The target is the proteolytic subunit of the ATP-dependent Clp protease, from Betaproteobacteria.

Target sequence: MKPQELLCGLDDDPNNGGSNNTAFTNLLRYERQAPVRQISYYVCGEIQEPQYYTELFYTLRSAGPTDLIYLHLNSPGGDFDTGLQIINNMQASEAQIITVLEARAYSMAAMIFLAGNDLIVHDNCQLMFHTYSGNFAGKGNEQQAQVVAIASWFQKVMTRICTPFLTKGEIDRIQHGSDVWMDSDEIRRRLARIKRSQGKTVSRQRKGLPAQEDRKG

Starting binder, a minibinder: HREDEIFNLDPERWADWIEAVLEELEEILEELARELPPGSPDGKEVRRLLAEVRRLIREGREGGRDDDQSENYMARLRALQRINQRVQRILRR

Every structure and every verdict on binding below is computed; nothing here has been measured.

The first mutant carries Arg65Asn/Asn84Leu. In the starting binder, Arg65 lies against target Arg206 from a loop, while Asn84, on helix 3, hydrogen-bonds through its side chain to the backbone of target Val36. If Arg65Asn/Asn84Leu is engineered into this binder, the target is predicted to find it an unchanged partner, so the working design stays as it was. Asn65 has no lasting contact, and Leu84 rests on Pro35 and Val36. Greasy contact probably makes up for the lost hydrogen bond.

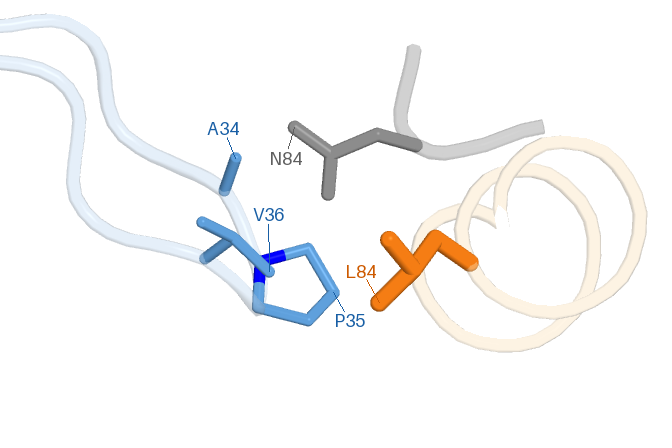
Asn84Leu beside target Ala34, Pro35 and Val36, with the old side chain gray, the new one orange and the target's residues blue. In every panel, a dashed line is a polar contact in that particular model; some don't hold up in repeat predictions, and the text doesn't count them.

The next mutant is Leu9Tyr/Glu24Ser. Leu9 sits in the loop before helix 1; its side chain covers target Leu119 and its backbone bonds to Asn117 and Gln198. Glu24, on helix 1, hydrogen-bonds to target Thr66. Following Leu9Tyr/Glu24Ser, the target is expected to be bound worse than by the working design, and neither edit is kept. The model gives no reliable placement for the new residues. Tyrosine may be too bulky and polar for leucine's place, but the two edits are not separated.

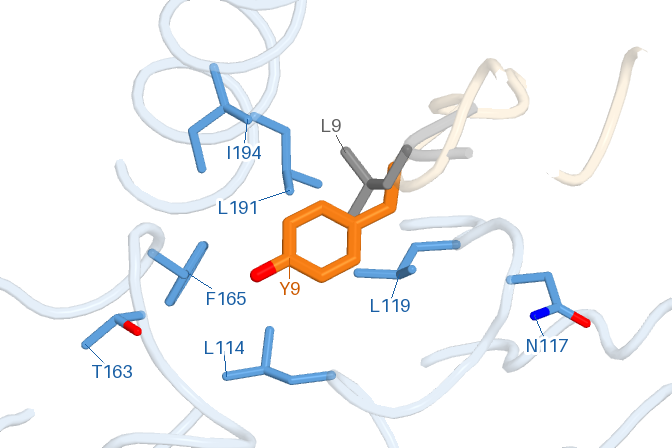
Leu9Tyr, with target Asn117, Leu119, Leu191 and Ile194 among the residues drawn.

Now Glu12Asn/Arg13Met, both on helix 1. Glu12 makes only a fleeting contact with target Gln205. Arg13 does more: its side chain hydrogen-bonds to Asn117 and to the backbone of Ser93 and Ala95. Glu12Asn/Arg13Met, compared with the working design, is predicted to reduce affinity for the target, and the edits are dropped. No trustworthy pose shows what replaces the old contacts. Methionine cannot make arginine's charged hydrogen bonds, which is a likely part of the cost.

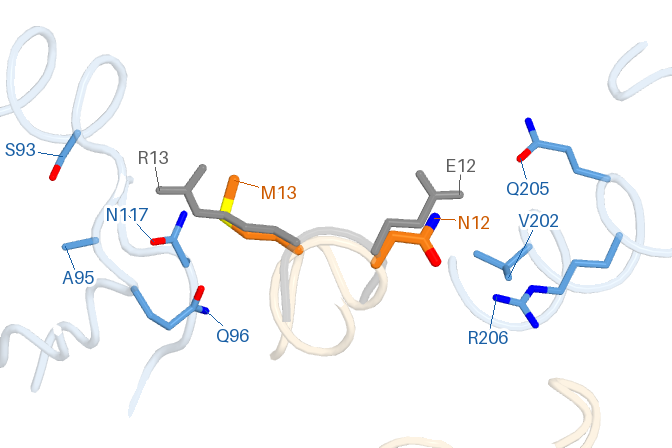
Arg13Met and Glu12Asn laid onto the earlier design's pose, near target Ser93, Ala95, Gln96, Asn117 and Gln205.

Glu3Gly/Ile6Phe changes the binder's first stretch. Glu3 has no steady contact; Ile6, on the edge strand, packs against target Ile120. If Glu3Gly/Ile6Phe is engineered into this binder, the target is predicted to find it a far tighter partner, and both edits enter the working design. Phe6 now covers Asp118 as well as Ile120, and the backbone of Gly3 hydrogen-bonds to Arg188. Trp14 loses its contact with Ile98 and its hydrogen bond to Asp118. The larger aromatic face of Phe6 may explain much of the gain, though Gly3 could share it.

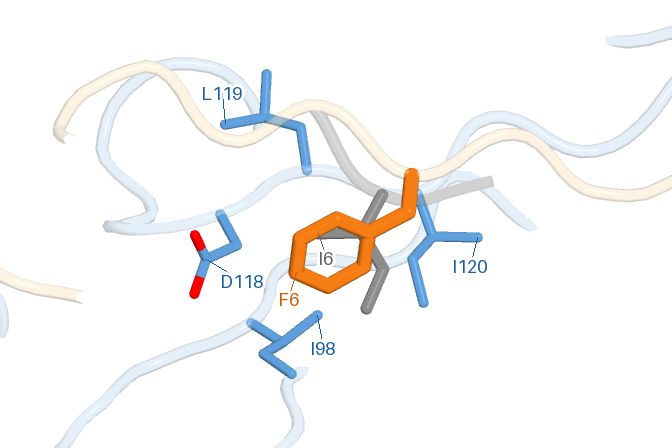
Ile6Phe beside target Ile98, Asp118, Leu119 and Ile120.

Phe7Tyr/Glu24Arg/Leu25Ile/Tyr73Phe comes next. Phe7 fills a patch formed by target Val121, Arg188, Leu191 and Ala192; Glu24 bonds to Thr66; Leu25 packs on Val36; Tyr73 just grazes Lys195. Following these edits, the target is predicted to be bound far worse than by the working design, which stands. Tyr7 keeps its backbone pairing with Leu119 but leaves Ala192. Arg24 reaches Pro35 and Thr66, while Ile25 and Phe73 hold nothing steadily. Glu5 also loses its strand pairing with Val121 and its salt bridge with Arg188. Tyrosine's added hydroxyl may sit poorly in a greasy patch, but four edits share the blame.

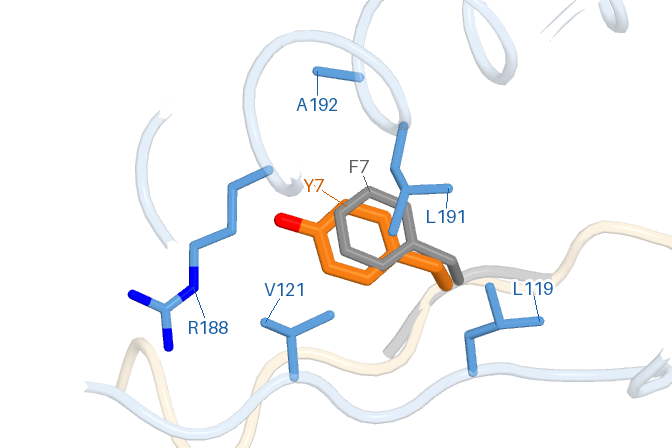
Phe7Tyr with target Leu119, Val121, Arg188, Leu191 and Ala192.

The following mutant is Leu9Val/Leu25Phe. Leu9 packs on target Leu119 and bonds to Gln198 through its backbone; Leu25 packs on Val36. Leu9Val/Leu25Phe, compared with the working design, is predicted to reduce affinity for the target greatly, and it is set aside. The new contacts cannot be read with confidence. Valine is smaller than leucine and phenylalanine larger, so either change of size could disturb the fit.

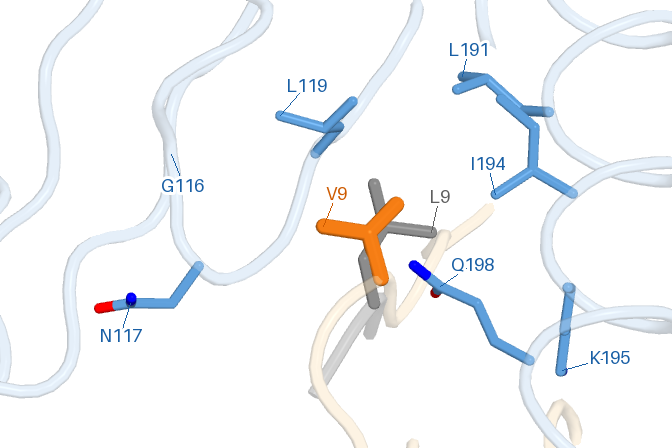
Leu9Val, with target Asn117, Leu119, Leu191, Lys195 and Gln198 among the residues drawn.

Phe7Thr/Leu9Ala trims two neighbors: Phe7 in its patch of Val121, Arg188, Leu191 and Ala192, and Leu9 on Leu119. If Phe7Thr/Leu9Ala is engineered into this binder, the target is predicted to find it a far looser partner, and the working design is unchanged. The modelled pose is too uncertain to list contacts. Both edits remove greasy bulk, which plausibly leaves the target's nonpolar surface less well covered.

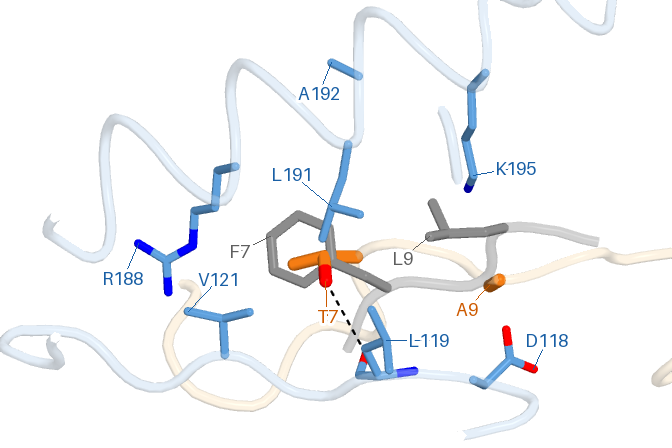
Phe7Thr and Leu9Ala, with target Leu119, Val121, Arg188, Leu191 and Ala192 among the residues drawn.

Val87Phe/Leu91Ile lies on helix 3, where both old side chains pack on target Pro35. Following Val87Phe/Leu91Ile, the target is predicted to be bound far worse than by the working design, so neither edit is carried forward. Again the interface is not reliably resolved. Phenylalanine may be too large for the place valine holds; the part played by Ile91 is unknown.

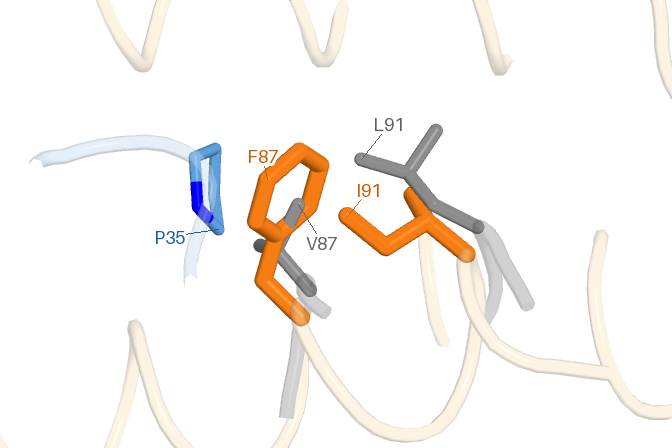
Leu91Ile and Val87Phe laid onto the earlier design's pose, near target Pro35.

In Leu9Glu/Arg13Ile, the old Leu9 packs on target Leu119, and the old Arg13 hydrogen-bonds to Gln96 and to the backbone of Ala95. Leu9Glu/Arg13Ile, compared with the working design, is predicted to reduce affinity for the target sharply, and it is not kept. No dependable new contacts emerge. The pair puts a charge where a greasy side chain was and a greasy one where a charge was, a plausible mismatch at both places.

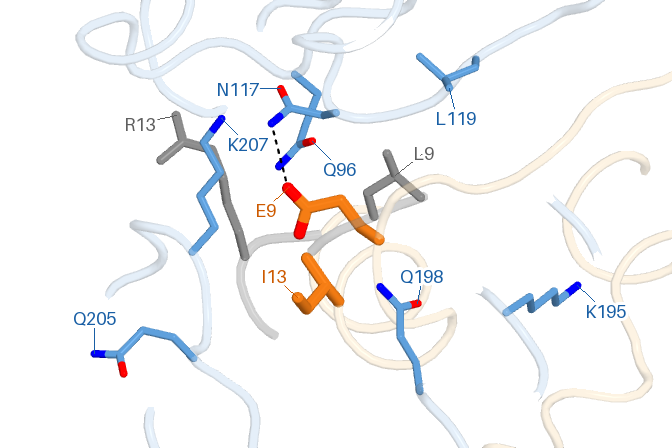
Leu9Glu and Arg13Ile, with target Gln96, Asn117, Leu119 and Gln198 among the residues drawn.

Trp17Ala/Gln88His touches two helices. Trp17, on helix 1, covers target Thr66, Leu68 and Gln96 and hydrogen-bonds to the backbone of Asp67. Gln88, on helix 3, packs on Gln33, Ala34 and Pro35. If Trp17Ala/Gln88His is engineered into this binder, the target is predicted to find it a much looser partner, and the working design holds. The new contacts are not clear. Alanine has neither the tryptophan's broad ring nor its hydrogen bond, so a loss there seems likely; His88 is not tested apart.

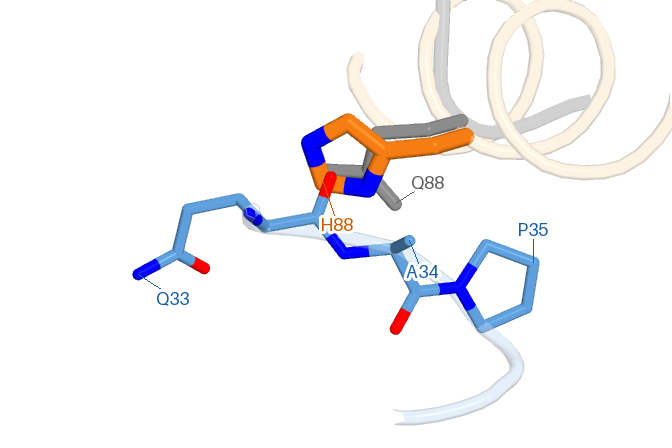
Gln88His laid onto the earlier design's pose, near target Gln33, Ala34 and Pro35.

Trp14His/Gln81Val pairs helix 1 with helix 3. Trp14 packs on target Asp118, and Gln81 hydrogen-bonds to Gln38 and Tyr70. Following Trp14His/Gln81Val, the target is expected to be bound worse than by the working design, so both edits are discarded. His14 actually gains hydrogen bonds to Gln96 and Asp118, whereas Val81 only brushes Gln38. Valine cannot replace glutamine's side-chain hydrogen bonds, which may outweigh what His14 gains.

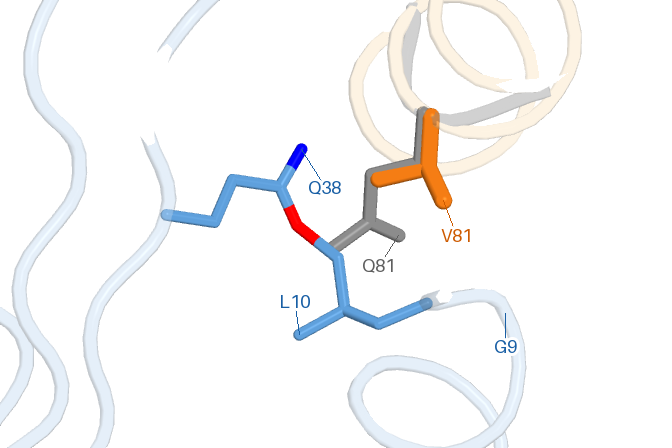
Gln81Val near target Gly9, Leu10 and Gln38, with the old binder laid onto the new pose.

Ser70Met/Gln81Glu returns to helix 3. Ser70 is only marginally in touch with target Lys195; Gln81 bonds to Gln38 and Tyr70. Ser70Met/Gln81Glu, compared with the working design, is predicted to reduce affinity for the target heavily, and it goes no further. The mutant's contacts cannot be trusted. Glutamate is close to glutamine in size but adds a negative charge, which may not suit this spot; Met70 could equally contribute.

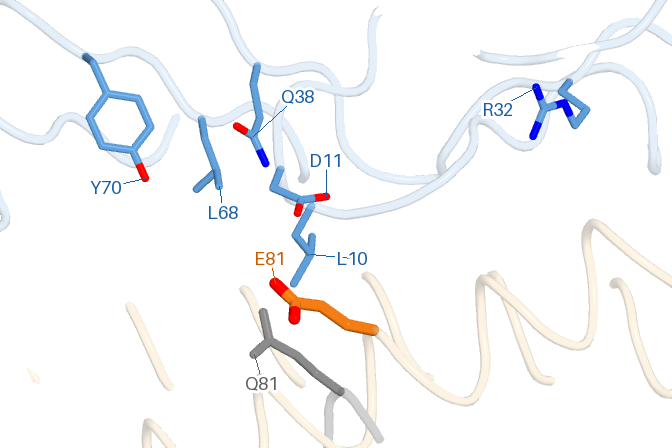
Gln81Glu, with target Arg32, Gln38, Leu68 and Tyr70 among the residues drawn.

Arg13Lys/Val87Ile makes two conservative changes. Arg13 hydrogen-bonds to target Gln96 and the backbone of Ala95, and Val87 packs on Pro35. If Arg13Lys/Val87Ile is engineered into this binder, the target is predicted to find it a tighter partner, and both edits join the working design. Lys13 bonds to Asn117 and to the backbone of Ser93 and Ala95; Ile87 stays on Pro35. Keeping the positive charge probably helps, but the edits' shares are not separable.

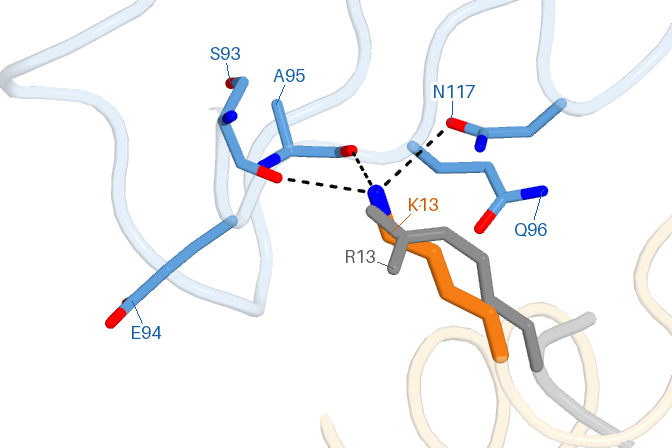
Arg13Lys beside target Ser93, Glu94, Ala95, Gln96 and Asn117.

Asp4Glu/Leu9Ala/Asp68Gln/Gln81Leu is a wider change. Asp4 hydrogen-bonds to target His122, Leu9 packs on Leu119, the backbone of Asp68 bonds to Lys195, and Gln81 bonds to Gln38 and Tyr70. Following these four edits, the target is predicted to be bound worse than by the working design, which is retained. Glu4 packs on Ile120 and His122, Ala9 keeps only backbone bonds, Gln68 lets go, and Leu81 packs on Val36, Gln38 and Leu68. Lys13 also loses its bonds to the backbone of Ser93 and Ala95. Alanine's small size fits the loss of packing on Leu119, though no single edit can be blamed.

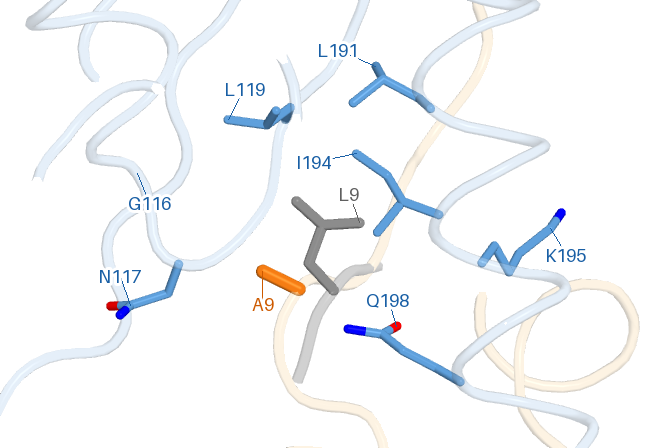
Leu9Ala, with target Asn117, Leu119, Leu191, Lys195 and Gln198 among the residues drawn.

In His1Arg/Asp4Tyr/Gln69Arg/Gln88Asp, the old His1 and Gln69 hold nothing steadily. Asp4 bonds to target His122, and Gln88 packs on Gln33 and Ala34 while bonding to the backbone of Gln33. The four edits, compared with the working design, are predicted to enhance affinity for the target, and all are carried forward. Tyr4 packs on Ile120 and His122, Asp88 keeps only Ala34, and neither new arginine finds a steady contact. Tyrosine's aromatic ring offers more packing surface than aspartate, a likely but unisolated source of the gain.

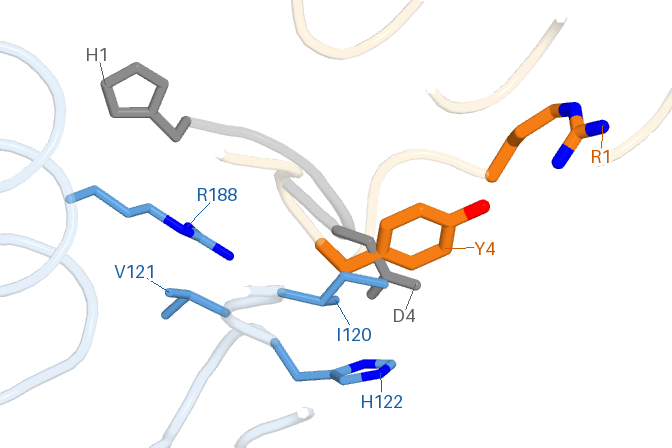
Asp4Tyr and His1Arg near target Ile120, Val121, His122 and Arg188.

Leu9Ala/Trp14Phe acts on Leu9, which packs on target Leu119 and Lys195, and on Trp14, which packs on Asp118. If Leu9Ala/Trp14Phe is engineered into this binder, the target is predicted to find it a looser partner, and the working design remains. Ala9 keeps its backbone pairing with Asn117 but loses the packing and the bond to Gln198; Phe14 has only slight contact with Gln96 and Asp118. Both new side chains are smaller, which fits the lost packing.

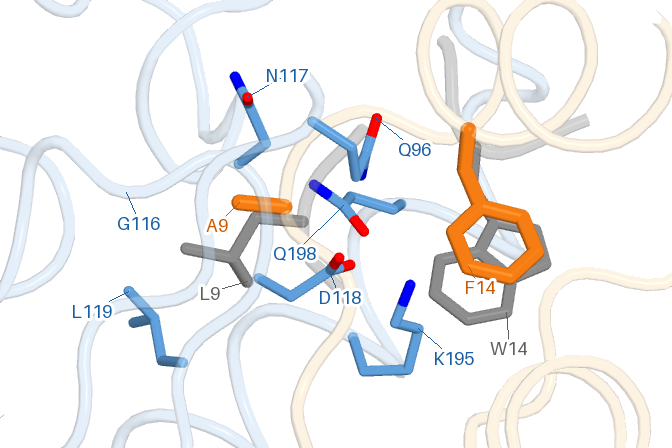
Leu9Ala and Trp14Phe, with target Gln96, Asn117, Asp118, Leu119 and Gln198 among the residues drawn.

Tyr4Trp/Glu5Tyr/Lys13Tyr/Glu24His alters the edge strand and helix 1. Tyr4 packs on target Ile120 and His122, Glu5 pairs with Val121 through its backbone, Lys13 bonds to Asn117 and the backbone of Ala95, and Glu24 bonds to Thr66. Following these edits, the target is predicted to be bound far worse than by the working design, and none is adopted. Trp4 and Tyr5 keep the old contacts. Tyr13 swings to Gln96 and the stretch from Arg206 to Leu209, and His24 packs on Thr66 without the hydrogen bond. Losing lysine's charge may matter most, but the mutant does not isolate it.

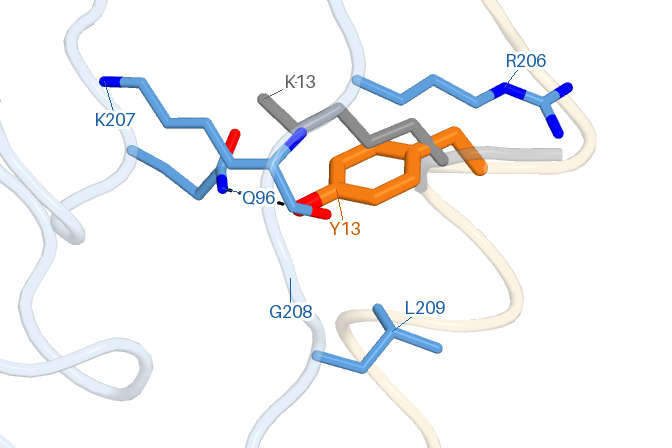
Lys13Tyr near target Gln96, Arg206, Lys207, Gly208 and Leu209, with the old binder laid onto the new pose.

The best design overall is therefore the one carrying Glu3Gly/Ile6Phe, Arg13Lys/Val87Ile and His1Arg/Asp4Tyr/Gln69Arg/Gln88Asp, predicted to bind far better than the starting binder.

Final binder: RRGYEFFNLDPEKWADWIEAVLEELEEILEELARELPPGSPDGKEVRRLLAEVRRLIREGREGGRDDDRSENYMARLRALQRINQRIDRILRR

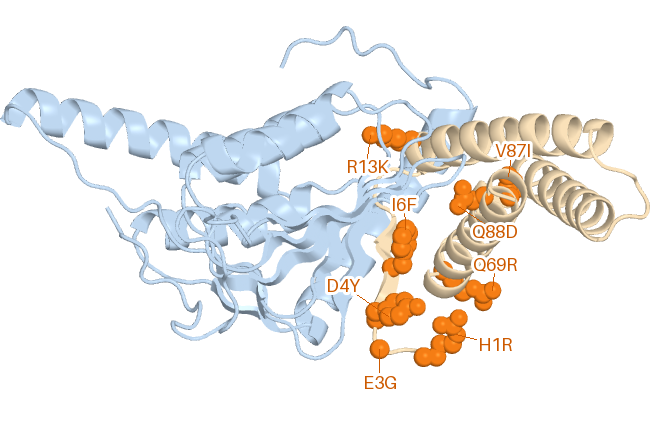
The whole final complex, target pale blue and binder pale orange, with the side chains that differ from the start as orange spheres.

Taken together, the predictions favor a binder whose edge strand pairs with target residues 117 to 121 and presents aromatic side chains: Tyr4 and Phe6 on Ile120, and Phe7 in the patch around Val121 and Leu191. Leucine is the safest choice at position 9, since every mutant that replaces it is predicted to be worse, though always alongside another edit. Position 13 favors a positive charge near Ala95 and Asn117; methionine, isoleucine and tyrosine all appear in losing mutants. Tryptophan at 14 and 17, glutamate at 24 and leucine at 25 are best left alone, as is glutamine at 81, near Gln38 and Tyr70. Against Pro35, position 87 suits a mid-sized greasy residue, valine or isoleucine, while phenylalanine appears only in a losing pair. Position 84 seems to tolerate asparagine or leucine. The things to avoid are trimming the greasy contacts, placing charge at position 9 and removing it from position 13. Because nearly all of these edits were tried in company, each lesson is a lead to be tested singly.